A glutamate on an acidic helix sits at the centre of this site, with two heavy-chain loops of an antibody Fv closing around it. The target is galactosyldiacylglycerol synthase from unclassified Acidobacteriota, possibly just one domain of it. All structures and binding effects here come from computation, not experiment.

Target: MIKLYDNENENEVGIISEAQLDVLVEELADESLDEYTYNINPKVISYLEGSGADSDLITLLRRALGSRTSMELRYEPD

Starting Fv: VH: EVQLQESGPSLVKPSQTLSLTCSVTGDLKRISRGSWIRKFPGNKLEYMGYIDNYDITDYHPSLKSRISITRDTSKNQYYLQLNSVTTEDTATYYCASTFRGVWGAGTTVTVSS VL: DIVLTQSPATLSVTPGDSVSLSCRASQSVNNYLHWYQQKSHESPRLLIKYATVRESGIPSRFSGSGSGTDFTLSINSVETEDFGMYFCQQLYSSIPTFGGGTKLEIK

Backbone model:
Amino acid sequence: MIKLYDNENENEVGIISEAQLDVLVEELADESLDEYTYNINPKVISYLEGSGADSDLITLLRRALGSRTSMELRYEPD
Amino acid sequence: EVQLQESGPSLVKPSQTLSLTCSVTGDLKRISRGSWIRKFPGNKLEYMGYIDNYDITDYHPSLKSRISITRDTSKNQYYLQLNSVTTEDTATYYCASTFRGVWGAGTTVTVSS
Amino acid sequence: DIVLTQSPATLSVTPGDSVSLSCRASQSVNNYLHWYQQKSHESPRLLIKYATVRESGIPSRFSGSGSGTDFTLSINSVETEDFGMYFCQQLYSSIPTFGGGTKLEIK
């Protein structure tokens, strides 16, 4: 399992599977800030949804983003 | 865009170690899991294992005792070592980013005396 | 281990026929299933990702359906270039697995 963090406040926002992490890394290569950190905004989330990302991952990302226009997510091994 | 290419020997003797290199065009760190897969005579595919961005590995249970996957991000390469090979290890070996559906061209390895 | 069972093992068809290939998983893989085509002397070619999403550049005669444990690859009006091997792969578990494949051959 993989832990996700909000890189702006260091809060853990959820735990995802290796398969869900693969979706983030492989589909968001151009949105990467470094090898573990991704810039997330509503367009990025909609892109993932259209690319076939599962609904649990999409729900988690939308909840983590909340009302913000963007955020930085970081992942770490559990 | 990521491209993958395997290199290594085409013939290995039984009991030796098979060593293969995957060269990645682009940044290896953008692949979530660098994978090795092989295709046996008869068209059976086997996922051998992977290495991830934290250098964590996981391997097919039947291979755990003799497989090692490593990487060198400065060279944009990752590697397969398979110890103590037998003729049953004769296969075409691929490196791949299977989640993205990108595979190398494959390299055929024959294990024979 | 998640076992993928593909059926039939071989399909013999005439160009222009429409076919369906089956992949059944021993347990749910959600939508984490890819379909590949592999022709002789070529690397596998991704056709369908996440069970239903056609990869860019894949002809519209290919489509995927299903979720959980039962998945189907459909080819409407088979063309001569479509003959070859077809594999499903689950990516749900930490060690992905492949089906045994379906050979699509000319009748």
């Amino acid at each position: 399992m993989i832990k996700l963090y909000d890189n702006e406040n260091e809060n853990e926002v959820g735990i995802i599977s290796e398969a869900q992490l693969d979706v983030l890394v492989e589909e968001l290569a151009d949105e990467s800030l470094d090898e573990y950190t991704y810039n997330i905004n509503p367009k990025v989330i909609s892109y993932l949804e259209g690319s076939g990302a599962d609904s649990d991952l999409i729900t988690l990302l939308r909840r983590a983003l909340g009302s913000r226009t963007s955020m930085e997510l970081r992942y770490e091994p559990d | 865009e990521v491209q993958l290419q395997e290199s290594g020997p085409s013939l290995v003797k039984p009991s030796q170690t098979l060593s293969l290199t995957c060269s990645v065009t682009g940044d290896l760190k953008r692949i979530s899991r660098g994978s090795w897969i092989r295709k046996f005579p008869g068209n059976k595919l086997e996922y051998m294992g992977y290495i991830d961005n934290y250098d964590i590995t996981d391997y097919h249970p039947s291979l755990k005792s003799r497989i090692s996957i490593t990487r060198d991000t400065s060279k944009n390469q990752y590697y397969l070592q398979l110890n103590s090979v037998t003729t049953e290890d004769t296969a075409t070996y691929y490196c791949a980013s299977t989640f993205r559906g990108v595979w190398g061209a494959g390299t055929t390895v024959t294990v024979s005396s | 281990d998640i076992v993928l069972t593909q059926s039939p093992a071989t399909l013999s068809v005439t160009p222009g026929d429409s076919v369906s290939l089956s992949c059944r998983a021993s347990q749910s893989v959600n939508n984490y299933l890819h379909w590949y085509q592999q022709k002789s002397h070529e690397s596998p070619r991704l056709l369908i990702k996440y069970a239903t999403v056609r990869e860019s550049g894949i002809p519209s005669r290919f489509s995927g359906s299903g979720s959980g444990t039962d998945f189907t690859l459909s080819i409407n009006s088979v063309e001569t270039e479509d003959f070859g091997m077809y594999f499903c792969q689950q990516l749900y578990s930490s060690i992905p697995t492949f089906g045994g494949g379906t050979k699509l051959e000319i009748k």

Numbering is sequential along each chain, and antibody residues are marked heavy or light. The central glutamate is target E26. The starting design is the first running best.

## Mutant 1: both chains

The changes are heavy S97L + F99W and light N30E + Y50M. Heavy S97 hydrogen-bonds to target E26, and heavy F99 rests on D22, V23 and E26. Light N30 grazes target D54, while light Y50 covers V23, S51 and G52. The predicted effect is strongly negative. No reliable pose emerges; crowding near E26 or charge repulsion near D54 could be responsible.

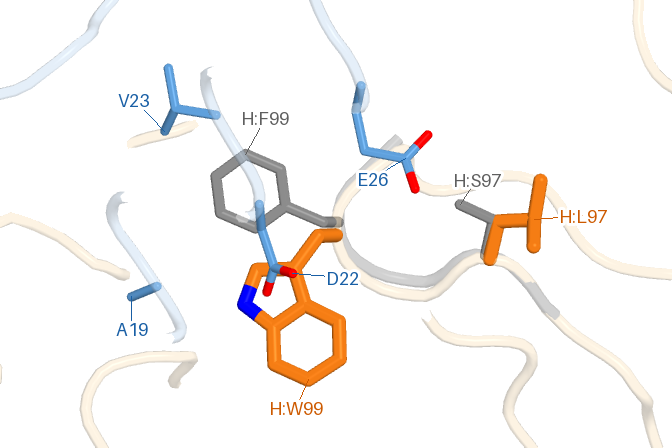
Heavy F99W and S97L are overlaid on the earlier pose near target D22, V23 and E26, with old side chains gray, new ones orange and target residues blue. Throughout, dashed lines are the polar contacts of just the one model drawn; the text counts only contacts that most of the models share.

## Mutant 2: the heavy loops

In heavy R30K + Y54F + F99M, R30 starts out brushing target V25, E26 and A29. Heavy Y54 lies against target Y36, Y75, E76 and P77, hydrogen-bonding to the Y75 backbone, and heavy F99 sits on the central helix. Predicted affinity increases, making this the running best. Heavy K30 bonds to the target A29 backbone, F54 keeps the packing without the hydrogen bond, and M99 settles on A19, D22 and E26. Flexible methionine may fit the helix better, but the credit is shared.

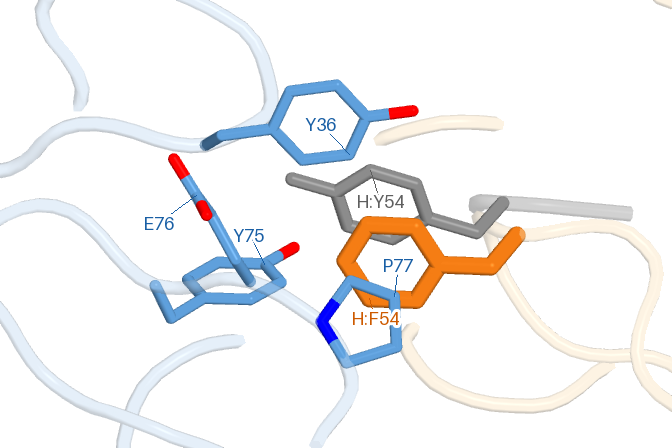
Heavy Y54F is shown with target Y36, Y75, E76 and P77.

## Mutant 3: light 31

Light N31K replaces an asparagine that hydrogen-bonds to the target G52 backbone. It is expected to hurt badly, and the complex has no dependable pose. Even on an acidic target, lysine may be too long for this close backbone contact.

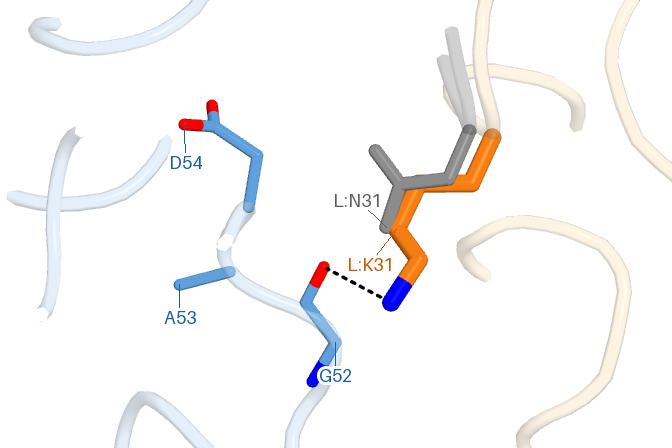
Light N31K is shown with target G52, A53 and D54.

## Mutant 4: around the rim

Heavy K30F + D52N comes with light V53Y. Heavy K30 bonds to the target A29 backbone, heavy D52 lies near the like-charged E18, and light V53 touches S51. The mutant underperforms in silico. Heavy N52 bonds to target E18, heavy F30 packs on A29, and light Y53 spreads over G50 to G52. Those gains may not repay the lost backbone bond and a broken salt bridge between heavy K29 and target E35.

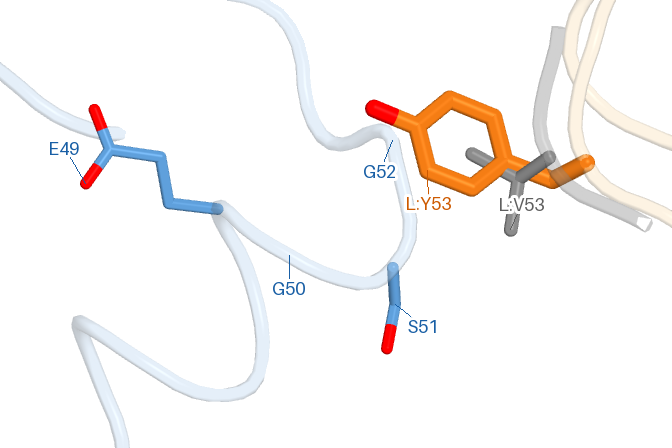
Light V53Y is shown with target E49 through G52.

## Mutant 5: three polar contacts

Next come heavy R33F + N53P and light Y32F. Heavy R33 forms a salt bridge with target D22, and heavy N53 makes a backbone hydrogen bond with Y36. Light Y32 packs on target A19, V23 and D54 and hydrogen-bonds to D54. Predicted affinity decreases sharply, with no convincing pose. Stripping several polar anchors at once is a plausible cause.

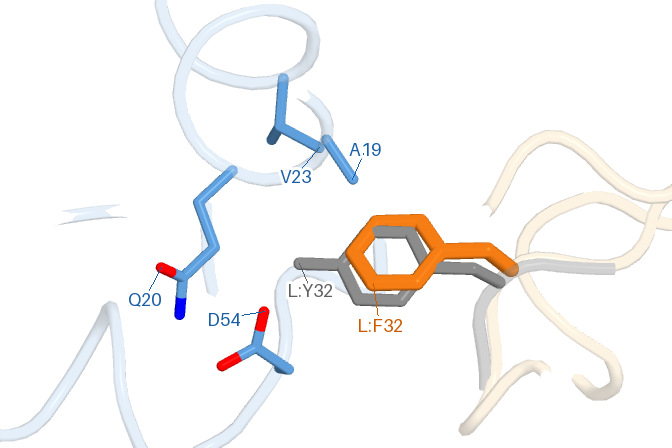
Light Y32F is shown with target A19, Q20, V23 and D54.

## Mutant 6: the light chain

Light N30G + Y32G + K49Y alters N30 at the edge of target D54, Y32 between A19 and D54, and framework K49, which is salt-bridged to E27. The set is predicted to be very harmful. The pose becomes uncertain, perhaps because a ring and a charge pair go together.

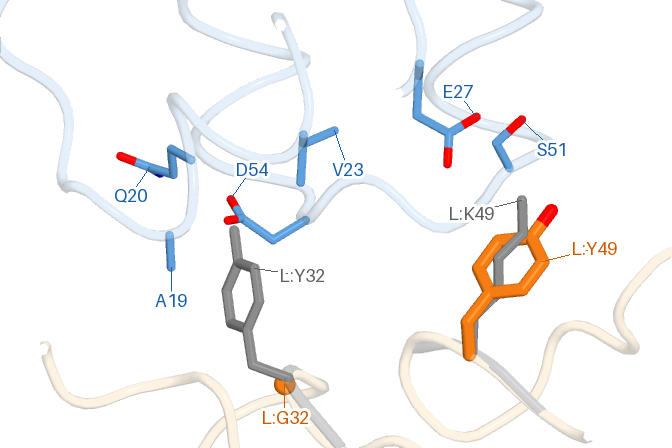
Light K49Y and Y32G are overlaid on the earlier pose near target A19, V23, E27 and D54.

## Mutant 7: light 32

Light Y32G alone removes the side chain touching target A19, V23 and D54. The predicted effect is severely negative, again without a trustworthy pose. Glycine presumably leaves a gap, and this change alone could account for mutant 6.

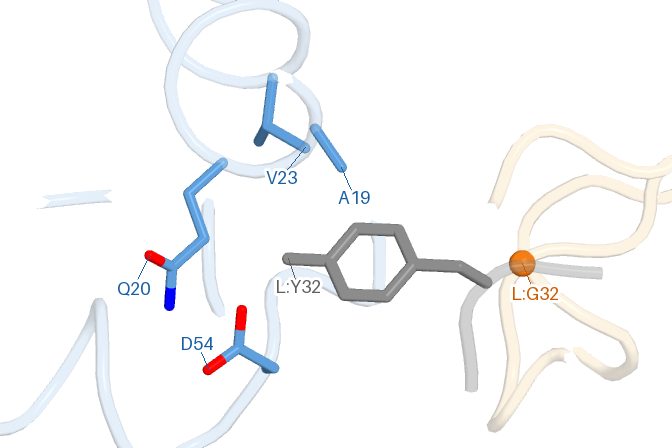
Light Y32G is shown with target A19, Q20, V23 and D54.

## Mutant 8: heavy 33

Heavy R33Y replaces the arginine paired with target D22. The change is expected to hurt. Tyrosine packs on D22 and hydrogen-bonds to it, but heavy S32 loses its own bond to D22 and heavy K29 leaves target E35. A neutral donor seems a poor substitute for positive charge here.

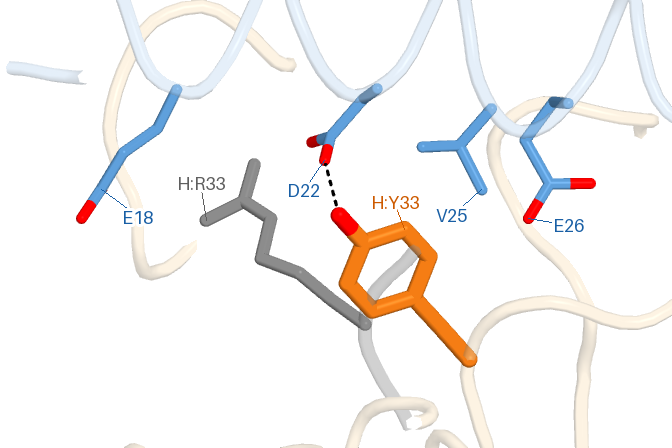
Heavy R33Y is shown with target E18, D22, V25 and E26.

## Mutant 9: heavy 56

Heavy I56R changes a residue that only skims target P77. It outperforms the running best in silico and takes its place. The arginine forms a salt bridge with target E18, which probably outweighs the contacts lost from heavy K29 to E35 and from heavy N53 to Y36.

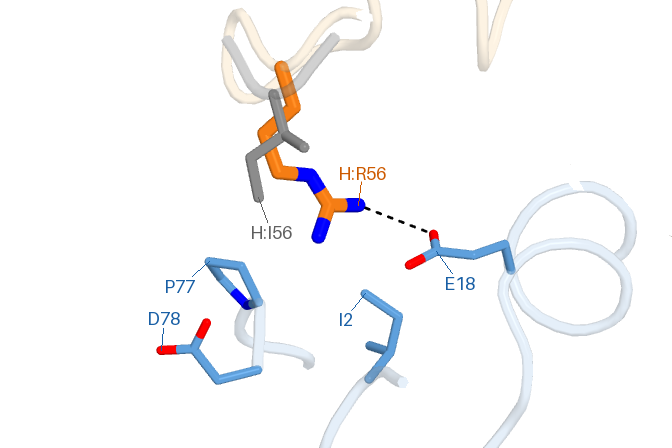
Heavy I56R is shown with target I2, E18, P77 and D78.

## Mutant 10: heavy 29 and 52, light 32

Here heavy K29R + D52N joins light Y32F. Heavy K29 lightly touches target V25, A29 and S32, heavy D52 sits near E18, and light Y32 bonds to D54. Predicted affinity decreases. Heavy R29 reaches target E35 and heavy N52 bonds to E18, but heavy R56 trades its E18 salt bridge for contacts with P77 and D78. Light F32 also gives up the D54 bond, and either loss could matter.

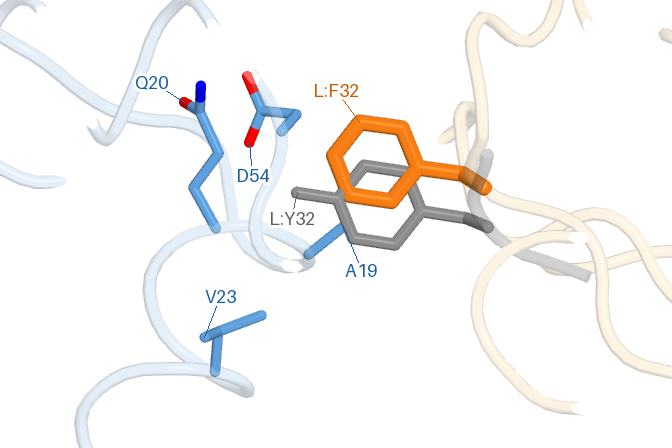
Light Y32F is shown beside target A19, V23 and D54.

## Mutant 11: heavy 29 and 53, light 32

Heavy K29R + N53W is combined with light Y32F. Heavy K29 and N53 are marginal contacts, the latter near target E35 and Y36, while light Y32 holds D54. This mutant underperforms by a wide margin in silico. Heavy R29 packs on target E35, heavy W53 finds little purchase, and light F32 cannot hydrogen-bond. The contacts do not fully explain so large a drop.

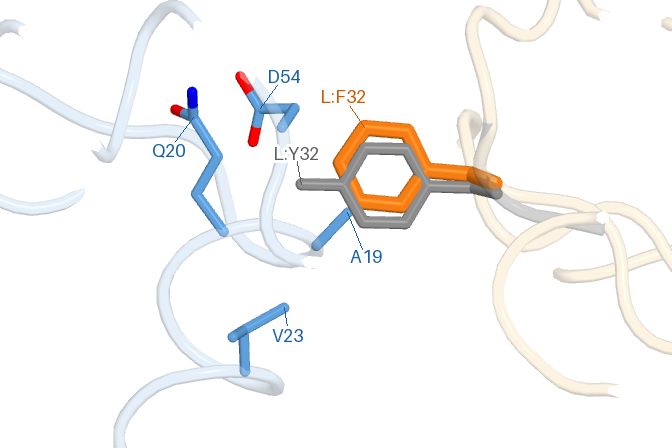
Light Y32F appears with target A19, Q20 and D54.

## Mutant 12: the light 32 hydroxyl

On its own, light Y32F removes just the hydroxyl that bonds to target D54. It is predicted to be harmful. The ring still packs on target A19 and D54, so the hydrogen bond itself appears valuable.

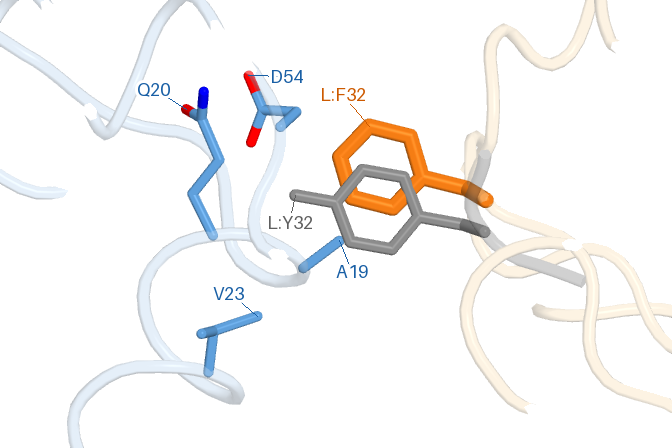
Light Y32F is drawn with target A19, V23 and D54.

## Mutant 13: heavy 56 and 99, light 32

The changes are heavy R56L + M99F and light Y32F. Heavy R56 pairs with target E18, heavy M99 lies on A19, D22 and E26, and light Y32 bonds to D54. The predicted effect is strongly negative. Both phenylalanines keep their packing partners, but heavy L56 makes no lasting contact. Losing the salt bridge likely compounds the missing hydroxyl.

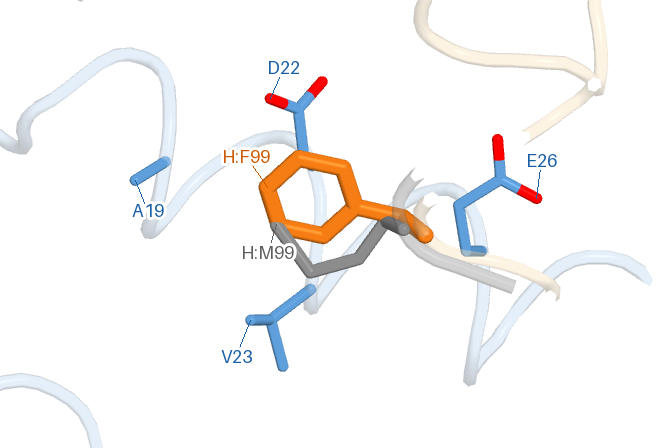
Heavy M99F is shown with target A19, D22, V23 and E26.

## Mutant 14: heavy 53

Heavy N53W enlarges a residue in faint contact with target E35 and Y36. Predicted affinity decreases. Tryptophan finds no stable partner, and heavy R100 loses a backbone bond to target E26. In this background the bulk may disturb the fit.

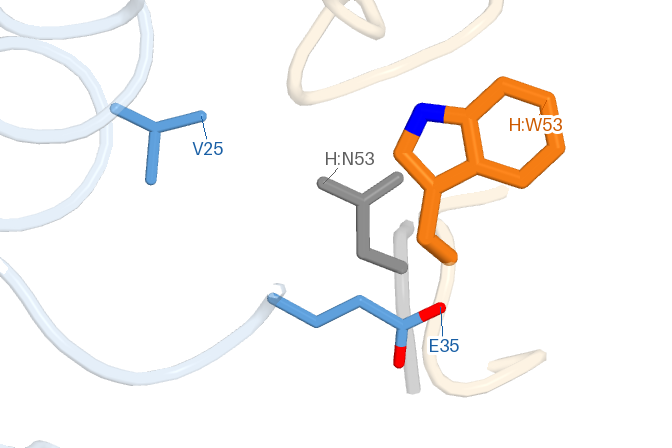
Heavy N53W is shown with target V25 and E35.

## Mutant 15: four loops

Heavy K29R + N53W + T98G comes with light P96H. Heavy K29 and N53 only brush the target, and heavy T98 and light P96 have no persistent contact. The combination is expected to help and becomes the running best. Heavy R29 now bonds to the target A29 backbone and salt-bridges D30, while heavy G98 makes a backbone bond to E26. Heavy W53 grazes target V25, and light H96 stays clear. Since heavy K29R + N53W also appears in mutant 11, context evidently matters; glycine may let CDR-H3 settle closer, though nothing isolates it.

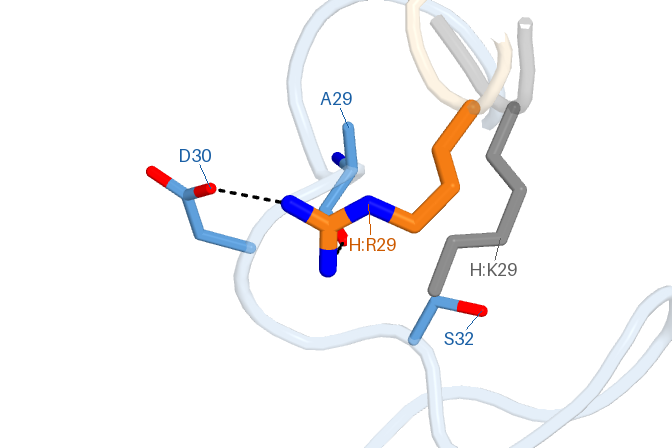
Heavy K29R is shown with target A29, D30 and S32.

## Mutant 16: light 50

Light Y50A removes the ring lying on target V23, S51 and G52. It is predicted to be harmless, with no clear gain, so the running best stays. Alanine touches only G52, suggesting that the ring contributes little.

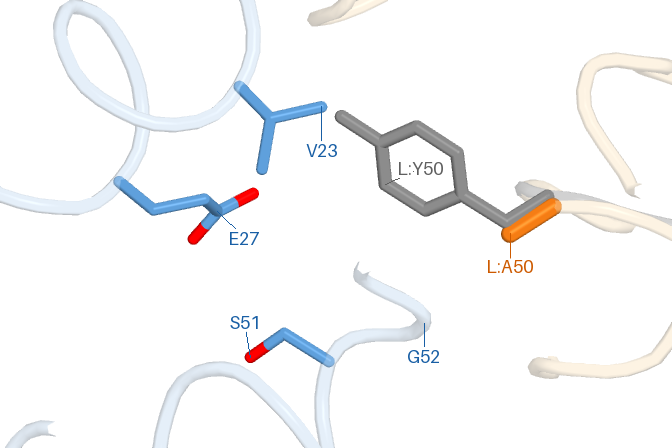
Light Y50A is shown with target V23, E27, S51 and G52.

## Mutant 17: heavy 52

Heavy D52N neutralizes an aspartate that now has no regular target contact. The predicted effect is positive, and the change is kept. Asparagine makes no steady contact either, but heavy R56 now packs on target E18, and heavy W53 meets Y75 as heavy F54 leaves Y36 and Y75. Removing negative charge near an acidic surface may help indirectly, a benefit that other changes could have masked in mutants 4 and 10.

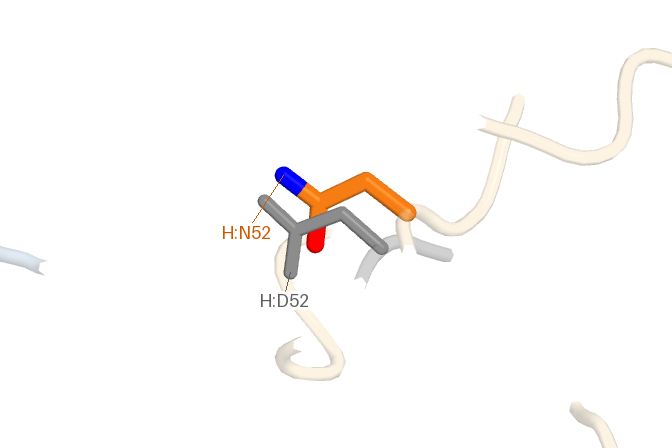
Heavy D52N is shown with no target residue close enough to draw.

## Mutant 18: the cation at heavy 56

Heavy R56K replaces the arginine that packs and pairs with target E18. Predicted affinity is essentially unchanged, and arginine stays. Lysine makes the same contacts, so charge and reach seem to be what count.

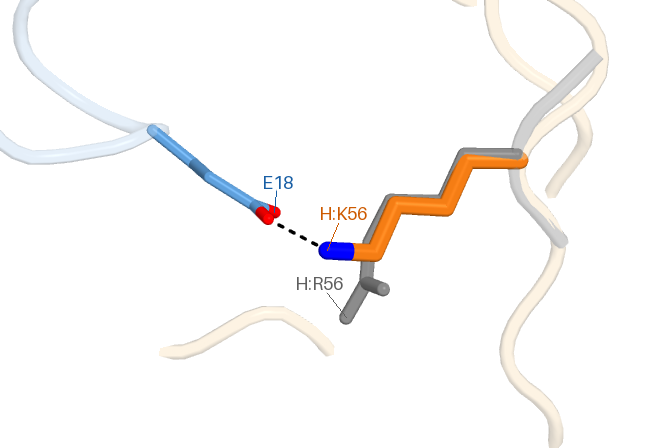
Heavy R56K is shown with target E18.

## The overall best

Mutant 17 is the best design, carrying heavy K29R + R30K + D52N + N53W + Y54F + I56R + T98G + F99M and light P96H. It far outperforms the start in silico, with a confidently modelled interface.

Final Fv: VH: EVQLQESGPSLVKPSQTLSLTCSVTGDLRKISRGSWIRKFPGNKLEYMGYINWFDRTDYHPSLKSRISITRDTSKNQYYLQLNSVTTEDTATYYCASGMRGVWGAGTTVTVSS VL: DIVLTQSPATLSVTPGDSVSLSCRASQSVNNYLHWYQQKSHESPRLLIKYATVRESGIPSRFSGSGSGTDFTLSINSVETEDFGMYFCQQLYSSIHTFGGGTKLEIK

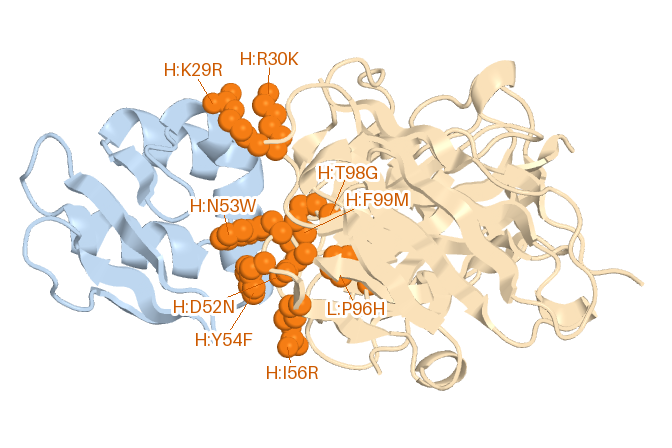
The final complex has the target in pale blue, the binder in pale orange and side chains that differ from the start as orange spheres.

The predictions favor positive charge along the target's acidic helix: arginine at heavy 33 for D22, arginine or lysine at heavy 56 for E18, and, less certainly, arginine at heavy 29 for D30. Target E26 is held by hydrogen bonds from heavy S32 and the CDR-H3 backbone, with heavy M99 and R100 packed against it. Neutral asparagine is preferred to aspartate at heavy 52.

On the light chain, they favor tyrosine at 32, for both its ring and its bond to target D54, and asparagine at 31 against the G52 backbone. The ring at light 50 looks dispensable. They argue against shrinking light Y32 or removing its hydroxyl, putting lysine at light 31, and giving up the charges at heavy 33 or 56. Extra aromatic bulk at the rim is no dependable gain, and tryptophan at heavy 53 is favored only alongside other changes.